Engineer: How does a nanobody grip a run of strands where acidic and amide side chains sit among hydrophobic ones? That is the problem posed by this site on the Transport-associated OB type 1 domain-containing protein from Desulfurella.

The target: MIINEIEGVLENTEFSNGVYFFEVNVKGDTFFILQLQNGCDKLNTVKLRFRENDVSIAKNAISEISISNIHKAIVKSIENGHLLARIELLYKGHLIYSLVTNKSLKKLNIKVNDEVYFLVKAISIEVLCE

The starting nanobody: DVQLVESGGGLVQPGGSLRLSCAASGRTDSTYSLGWFRQAPGKEREFIGAINLKTGRPYYALSEKGRFTISRDNSKNTLYLQMNSLRPEDTAVYYCAAKGYGSRIRGSYDYWGQGTLVTVSS

In silico complex, binder last:
């Protein structure tokens, strides 16, 4: 199980009904996070952590979907297993891993050097304030 | 739709200062962030910083070392980039950009100005 980690700058924090909402800027892209603990304030550098199995892939842009975090990346490598494939994505200087089924990989016809979208739910990201 | 027009670029000596302006018009009520990017020749577009329109709070790229300041005027229709202690490596086309609530991919900048050239040279 690979845990992805990327750094960003806190854009905004809101707290309501026991839930923290974070907006984090990663080199121009905003990530949205919901979590129950660790309020960050001020202009802090933060780390975002999310599991490879929480990263979905789409070949085309999708706008009418409940997933809040959708960003472009380049496929760097594909490690094929029997049932699962691990996709290594280059995203703004970071390596991000996505674990998908081999059937999904073939259905989408994803190849090395393709530009794809990766998708992560706001509740699947952990913010670490340092 | 939001329309963005940058101005204030030009030639400046190393160590000098410049103030860039970005005039925003159109449907600015649907915009939640205004920001600055730059693109040097042969390089990728680089995020500089932005301002959250709800809170008025500026925020800057991790690589930014405090030479640049982002502000907004009282009308909230003009974004500024104050650049101090300019160096030759700051030579680039500077872009103003907006994020809107109606973006195709939320969290990305969908509206861009035409850019203004800044040249730092002796």
């Amino acid at each position: 199980m690979i845990i992805n980690e990327i750094e960003g700058v806190l854009e905004n924090t809101e707290f309501s009904n026991g839930v923290y909402f974070f907006e984090v800027n990663v080199k121009g892209d905003t990530f949205f996070i919901l979590q129950l603990q660790n309020g960050c304030d001020k202009l802090n550098t933060v780390k975002l952590r999310f599991r490879e199995n929480d990263v979905s892939i789409a070949k085309n842009a999708i706008s009418e979907i409940s997933i809040s975090n959708i960003h472009k990346a380049i496929v760097k490598s594909i490690e094929n297993g029997h049932l699962l494939a691990r996709i290594e994505l280059l995203y703004k200087g970071h390596l991000i891993y996505s674990l998908v089924t081999n059937k999904s990989l073939k259905k989408l016809n994803i190849k090395v050097n393709d530009e794809v979208y990766f998708l992560v739910k706001a509740i699947s990201i952990e913010v670490l304030c340092e | 739709d939001v329309q963005l027009v940058e101005s204030g670029g030009g030639l400046v000596q190393p160590g000098g200062s410049l103030r860039l302006s970005c005039a925003a018009s159109g449907r600015t009520d649907s915009t939640y962030s205004l920001g600055w990017f730059r693109q040097a020749p042969g390089k990728e577009r680089e995020f500089i910083g932005a301002i959250n329109l709800k809170t008025g709070r500026p925020y800057y790229a991790l690589s930014e070392k405090g030479r640049f300041t982002i502000s907004r005027d009282n009308s909230k229709n003009t974004l500024y980039l104050q650049m101090n202690s300019l160096r030759p490596e700051d030579t680039a086309v500077y872009y103003c950009a907006a994020k809107g609530y109606g973006s195709r991919i939320r969290g990305s900048y969908d509206y861009w100005g035409q850019g203004t050239l800044v040249t730092v040279s002796s």

Analyst: All structures and outcomes here come from computer predictions of the interface, and none is confirmed by experiment. Numbering is sequential along each chain, not an antibody scheme. Substitutions are always in the binder, and each variant is built on the best so far, the working design.

Engineer: In CDR2, Tyr59 hydrogen-bonds to target Glu11 and lies against target Asn25. Is predicted binding stronger or weaker with p.Tyr59Phe?

Analyst: Stronger, and this becomes the working design. Phe59 gives up the hydrogen bond but rests on target Val9, Glu11 and Asn25. The ring's packing seems to matter more here than the hydroxyl.

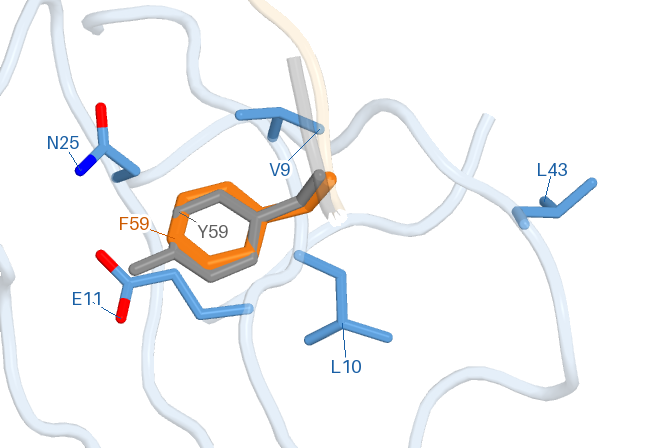
Position 59 in p.Tyr59Phe, with the old side chain gray, the new one orange, and target residues including Val9, Glu11 and Asn25 blue. Only one of the repeated predictions is pictured each time, with dashes for its possible hydrogen bonds; only those that persist from model to model count as bonds in the text.

Engineer: In CDR3, Arg104 has no stable partner, Arg106 grazes the target around Phe32 and His71, and Gly107 shares a backbone hydrogen bond with target Thr30. How does p.Arg104Val/p.Arg106Trp/p.Gly107Gln compare?

Analyst: It probably underperforms the working design. Val104 brushes target Ser63, and Trp106 meets target Phe32. Gln107 keeps the backbone bond and adds target Phe32, Ser68 and His71, but binder Tyr32 leaves target Glu23. Removing positive charges near an acidic surface may outweigh the added packing.

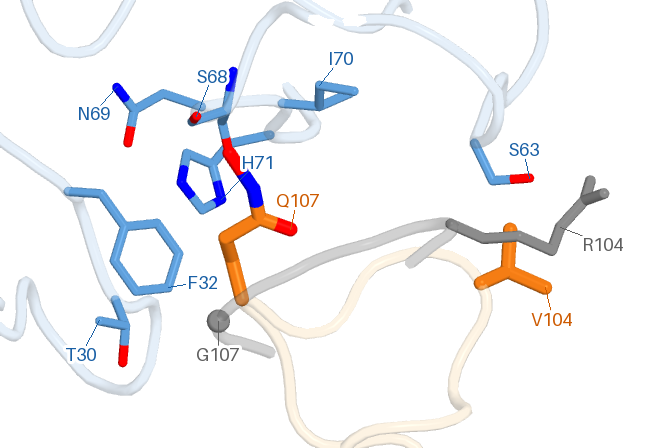
The p.Gly107Gln and p.Arg104Val substitutions, with target Thr30, Phe32, Ser63 and His71.

Engineer: Arg57 in CDR2 hydrogen-bonds to the backbone of target Glu11. Does p.Arg57Tyr/p.Arg106His/p.Gly107Gln enhance predicted affinity?

Analyst: No, it is diminished. Tyr57 finds no lasting contact, His106 only skims target His71, and Gln107 repeats its extra contacts. The lost Arg57 bond is a plausible cost, though this variant cannot isolate it.

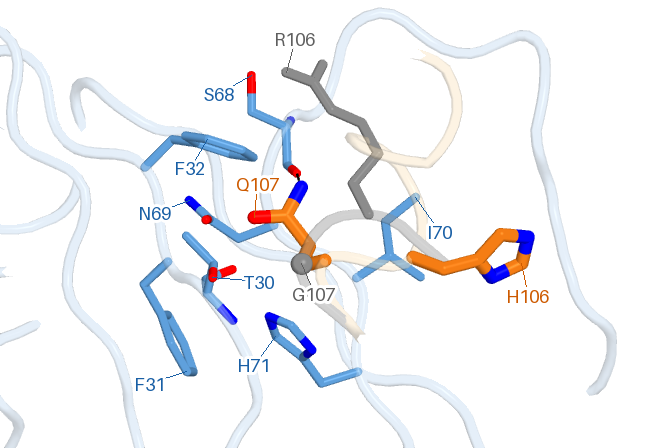
The p.Gly107Gln and p.Arg106His substitutions, with target Thr30, Phe32, Ser68 and His71.

Engineer: After p.Gly107His alone, replacing the glycine bonded to target Thr30, how well is the nanobody expected to bind?

Analyst: Probably less well. His107 reaches target Phe32, Ser68 and His71, but the Thr30 bond goes, as does binder Tyr32's contact with target Glu23. A side chain here may disturb how the loop sits.

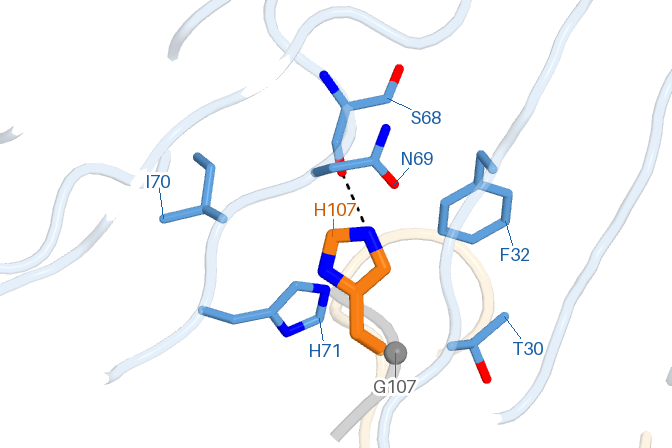
Position 107 in p.Gly107His, with target Thr30, Phe32, Ser68 and His71.

Engineer: And p.Arg57Tyr alone, replacing the arginine bonded to target Glu11's backbone: stronger or weaker?

Analyst: Weaker, by prediction. Tyr57 merely grazes target Leu43. Arginine's long, flexible hydrogen-bond donor apparently suits this spot better than a rigid ring.

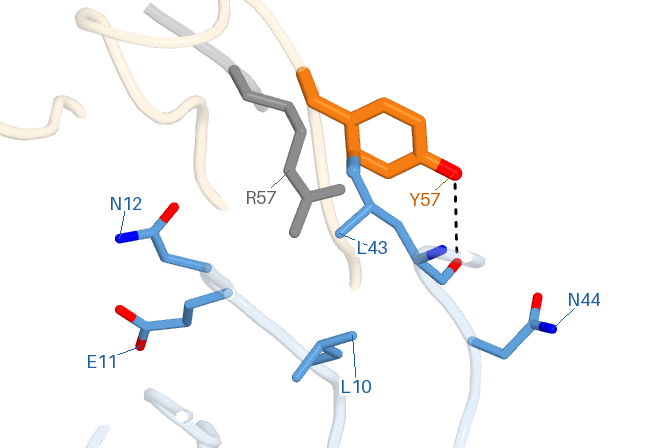
Position 57 in p.Arg57Tyr, with target Glu11, Leu43 and Asn44.

Engineer: Lys54 in CDR2 forms a salt bridge with target Glu14. How does p.Lys54Ile/p.Arg57Phe/p.Arg104Trp fare?

Analyst: It probably falls far below the working design. No reliable bound arrangement emerges, so new contacts cannot be read. Trading three positive side chains for hydrophobic ones likely suits this acidic face poorly.

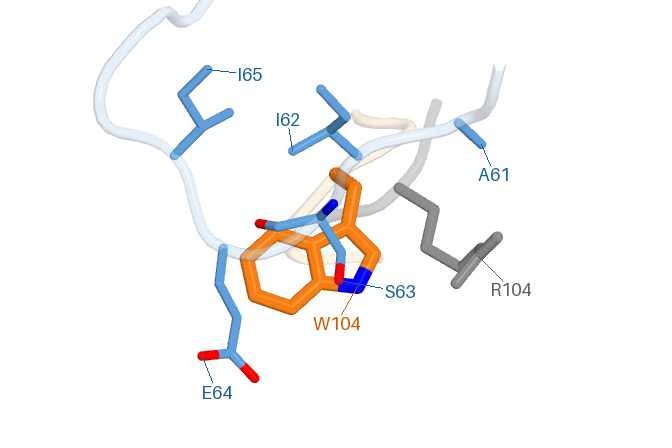
The p.Arg104Trp substitution, overlaid on the earlier design's pose, with target Ile62, Ser63 and Glu64.

Engineer: Asn52 in CDR2 lightly touches target Glu11 and Asn12, while Leu34 in CDR1 and Tyr101 in CDR3 have no regular target partners. Does p.Leu34Met/p.Asn52Leu/p.Tyr101Leu enhance affinity?

Analyst: Yes, predicted affinity rises, and all three join the working design. Leu52 settles against target Asn12, while Met34 and Leu101 make no consistent contact. Binder Lys99 loses its salt bridge to target Glu11. Better packing at 52 may help, but the substitutions share the credit.

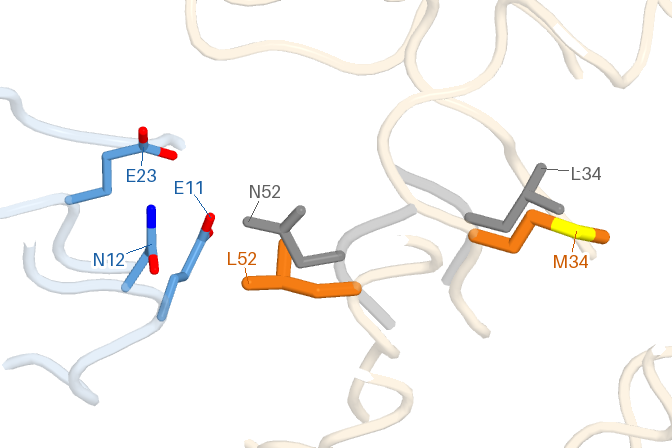
The p.Asn52Leu and p.Leu34Met substitutions, with target Glu11, Asn12 and Glu23.

Engineer: Gly100 in CDR3 has no settled contact with the target. How is binding after p.Gly100Glu?

Analyst: Predicted to be poorer than before. Glu100 has no partner either, so the contacts do not explain the drop.

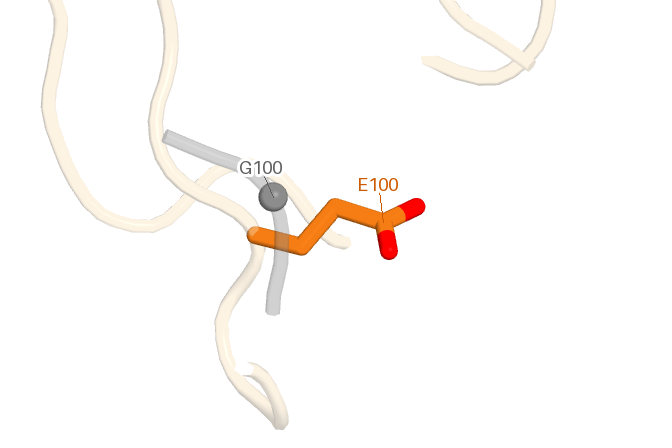
Position 100 in p.Gly100Glu, with no target residue near enough to draw.

Engineer: In this working design, Arg104 forms salt bridges with target Glu14 and Glu23, Leu52 meets target Asn12, and Phe59 covers target Glu11 and Asn25. Stronger or weaker with p.Leu52Thr/p.Phe59Arg/p.Arg104His?

Analyst: Far weaker in the prediction, with no dependable placement on the target. Giving up hydrophobic packing and a bridging charge together may be too much.

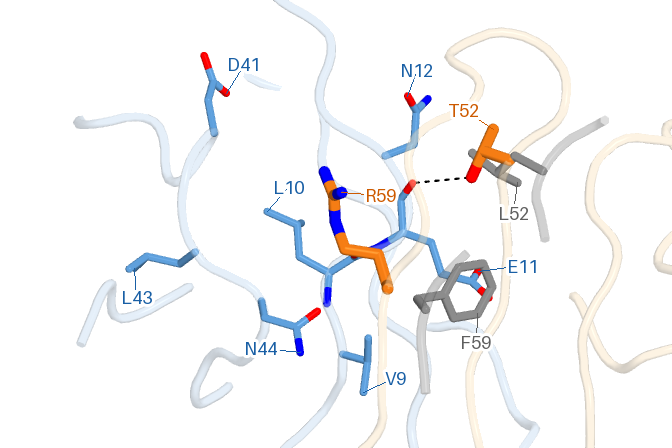
The p.Phe59Arg and p.Leu52Thr substitutions, with target Val9, Glu11, Asn12 and Leu43.

Engineer: Beside that bridging Arg104, Ile105 brushes target Phe32 and Ser68, and Arg106 now lacks a steady partner. How does p.Arg104Leu/p.Ile105Val/p.Arg106Leu compare?

Analyst: It probably underperforms the working design. Leu106 lies against target Phe32 and Ser68, while Leu104 and Val105 just reach target Ser63 and Ile70, respectively. That packing seemingly cannot repay the lost salt bridges.

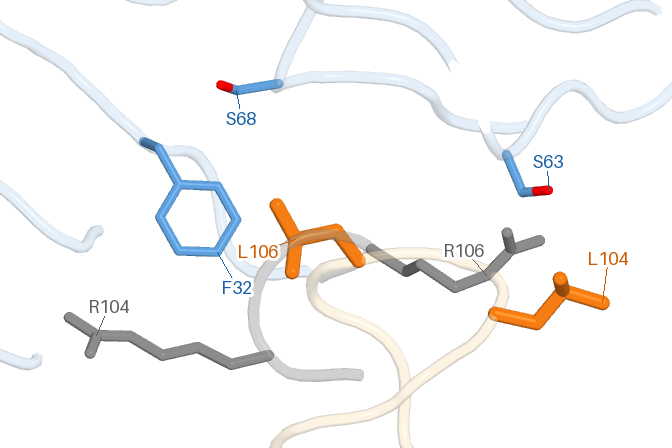
The p.Arg104Leu and p.Arg106Leu substitutions, with the old binder overlaid on the new pose beside target Phe32, Ser63 and Ser68.

Engineer: Arg57 now bonds to the backbones of target Leu10 and Glu11 and leans on target Leu43, with Leu52 and Phe59 packed as before. Does p.Leu52Trp/p.Arg57Tyr/p.Phe59His enhance affinity?

Analyst: No, predicted affinity is greatly diminished, and the binding geometry is uncertain. Tyrosine at 57 is already unfavorable alone, and a bulky tryptophan and a more polar ring at 59 may compound that.

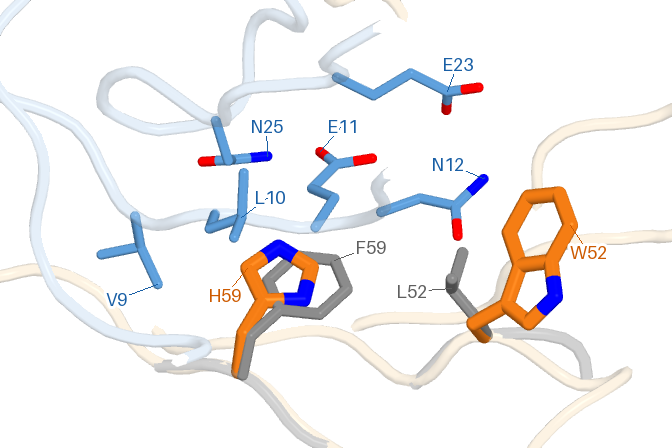
The p.Leu52Trp and p.Phe59His substitutions, overlaid on the earlier design's pose, with target Val9, Glu11, Asn12 and Asn25.

Engineer: Thr28 in CDR1 and Gly100 have no stable target contacts, and Ile105 only skims target Phe32 and Ser68. How is binding after p.Thr28Ile/p.Gly100Glu/p.Ile105Gly?

Analyst: Predicted to be far better, and all three are carried forward. None of the new residues holds the target, but the pose shifts. Binder Ser33 gains a hydrogen bond to target Glu11, and Leu52 moves from target Asn12 onto Glu11. Binder Tyr32 loses target Glu23, and binder Glu44 comes near the like charge of target Glu115. Glycine may let CDR3 refit, though that is inference. Glu100 is unfavorable alone, so it is either tolerated or useful only in this company.

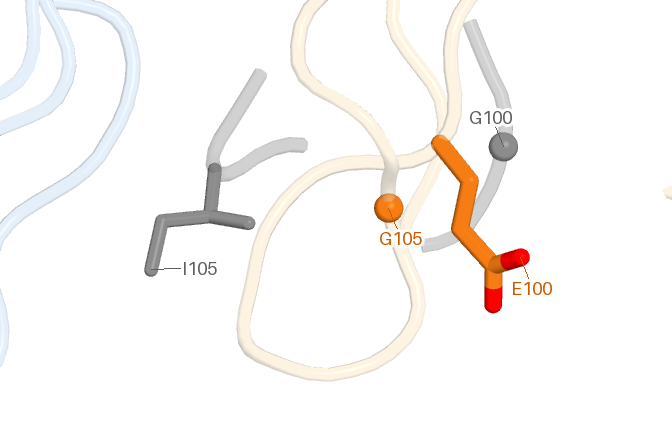
The p.Ile105Gly and p.Gly100Glu substitutions, with the old binder overlaid on the new pose and no target residue near enough to draw.

Engineer: Now Lys54 has no steady partner, Phe59 covers target Val9, Glu11 and Asn25, and Leu101 rests on target Glu11 and Asn12. Stronger or weaker with p.Lys54Leu/p.Phe59Ile/p.Leu101Lys?

Analyst: Much weaker, as computed, with no convincing complex. Lysine near a glutamate sounds attractive, but the ring at 59 and the leucine at 101 may supply a fit that their replacements cannot.

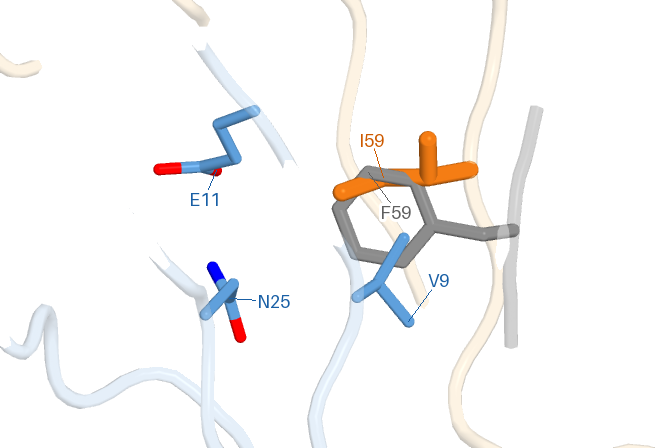
Position 59 in p.Phe59Ile, with target Val9, Glu11 and Asn25.

Engineer: The backbone of Gly102 in CDR3 hydrogen-bonds to target Glu23. How does p.Gly102Asp compare?

Analyst: It probably trails the working design by a wide margin, and no trustworthy pose remains. This single change suffices. Aspartate would bring negative charge and bulk beside target Glu23, and might also restrict a backbone shape that glycine allows.

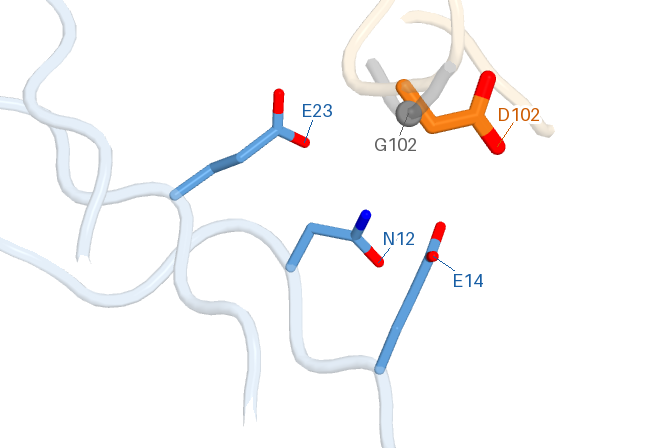
The p.Gly102Asp substitution, overlaid on the earlier design's pose, with target Asn12, Glu14 and Glu23.

Engineer: Ser33 in CDR1 bonds to target Glu11, which Phe59 also covers, while Gly56 in CDR2 has no regular contact. Does p.Ser33Ala/p.Gly56Asn/p.Phe59Tyr enhance affinity?

Analyst: No, modelled affinity drops sharply, and the binder cannot be placed with confidence. Alanine lacks serine's hydrogen-bonding hydroxyl, a likely cost, although either accompanying substitution could contribute.

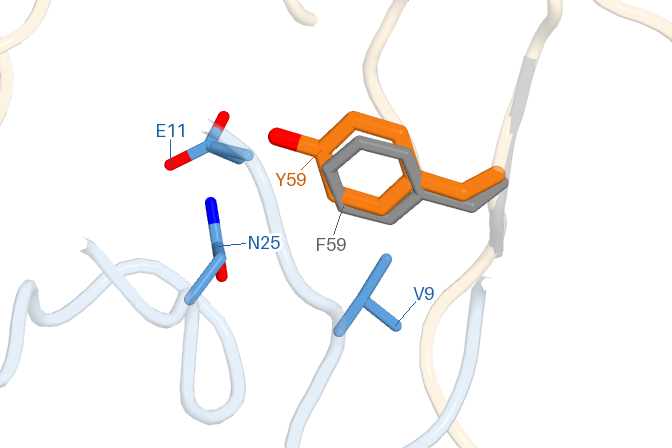
The p.Phe59Tyr substitution, overlaid on the earlier design's pose, with target Val9, Glu11 and Asn25.

Engineer: Leu52 and Phe59 both press against target Glu11, and Thr55 has no lasting partner. How is binding after p.Leu52Asn/p.Thr55Val/p.Phe59Tyr?

Analyst: Expected to be poorer than before. Asn52 bonds to the backbone of target Glu11, Tyr59 keeps the ring's contacts and also bonds to that glutamate, and Val55 meets target Leu43. The added hydrogen bonds may not repay the cost of stripping water from polar groups.

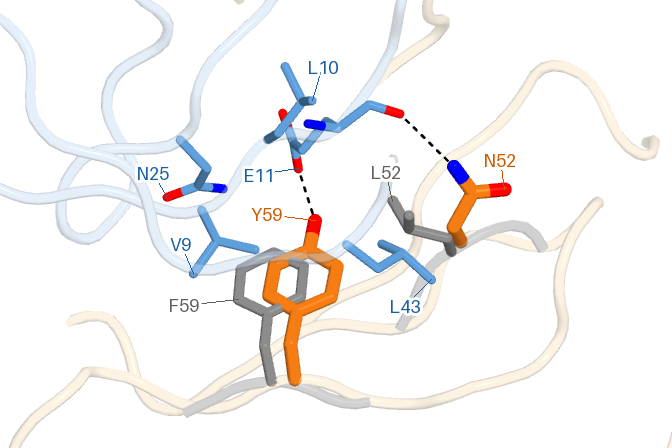
The p.Phe59Tyr and p.Leu52Asn substitutions, with target Val9, Glu11, Asn25 and Leu43.

Engineer: Tyr109 in CDR3 bonds to target Asn25 and rests on target Gly28. Gly102 holds target Glu23, and Lys54 remains unpaired. Stronger or weaker with p.Lys54Asn/p.Gly102Lys/p.Tyr109Arg?

Analyst: Far weaker by prediction, without a credible pose. Variants with either charge at 102 fare badly, which suggests a need for glycine's size or flexibility, but losing Tyr109 could matter just as much here.

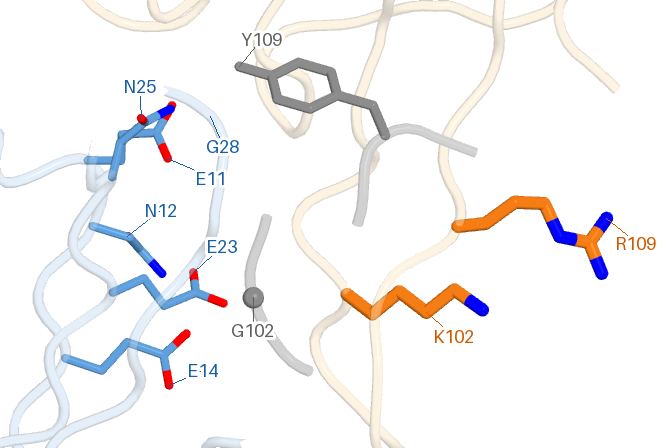
The p.Gly102Lys and p.Tyr109Arg substitutions, overlaid on the earlier design's pose, with target Glu14, Glu23, Asn25 and Gly28.

Engineer: Which design comes out best overall?

Analyst: The one carrying p.Thr28Ile/p.Leu34Met/p.Asn52Leu/p.Tyr59Phe/p.Gly100Glu/p.Tyr101Leu/p.Ile105Gly. It is predicted to bind far better than the start, with a confidently modelled interface.

Its sequence: DVQLVESGGGLVQPGGSLRLSCAASGRIDSTYSMGWFRQAPGKEREFIGAILLKTGRPFYALSEKGRFTISRDNSKNTLYLQMNSLRPEDTAVYYCAAKELGSRGRGSYDYWGQGTLVTVSS

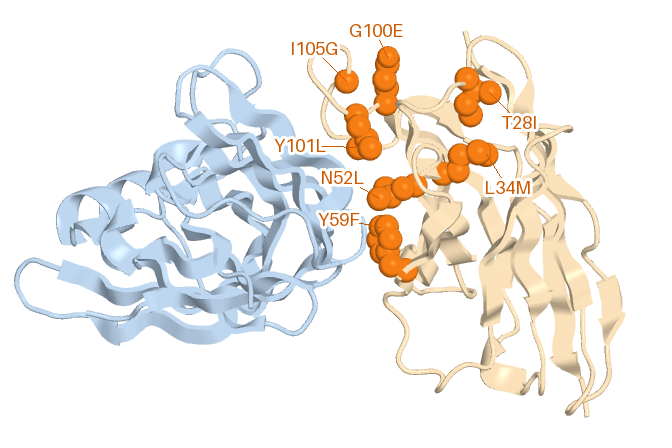
The whole final complex, with the target pale blue, the binder pale orange, and side chains that differ from the start as orange spheres.

Engineer: What does this target want from a binder?

Analyst: The predictions favor surrounding target Glu11 with both packing and polar partners. Binder Leu52, Phe59 and Leu101 supply hydrophobic surfaces, Ser33 a hydrogen bond, and Lys99 a salt bridge, present again in the final design. They favor glycine at binder positions 102 and 107, whose backbones bond to target Glu23 and Thr30, and arginine at 57, which ends up bonded to target Asn44. Binder Tyr109 bonds to target Asn25 and joins framework Phe37 and Phe47 as aromatic cover for target Gly28, though those framework residues are never varied.

They disfavor aspartate at binder position 102, histidine at 107, an aromatic ring at 57, and combinations that replace Phe59 or trade several positive charges for hydrophobic groups. Extra contacts toward target Phe32 and His71 bring no predicted gain in these variants, so the favored approach is to preserve the close backbone contacts and the fit around target Glu11.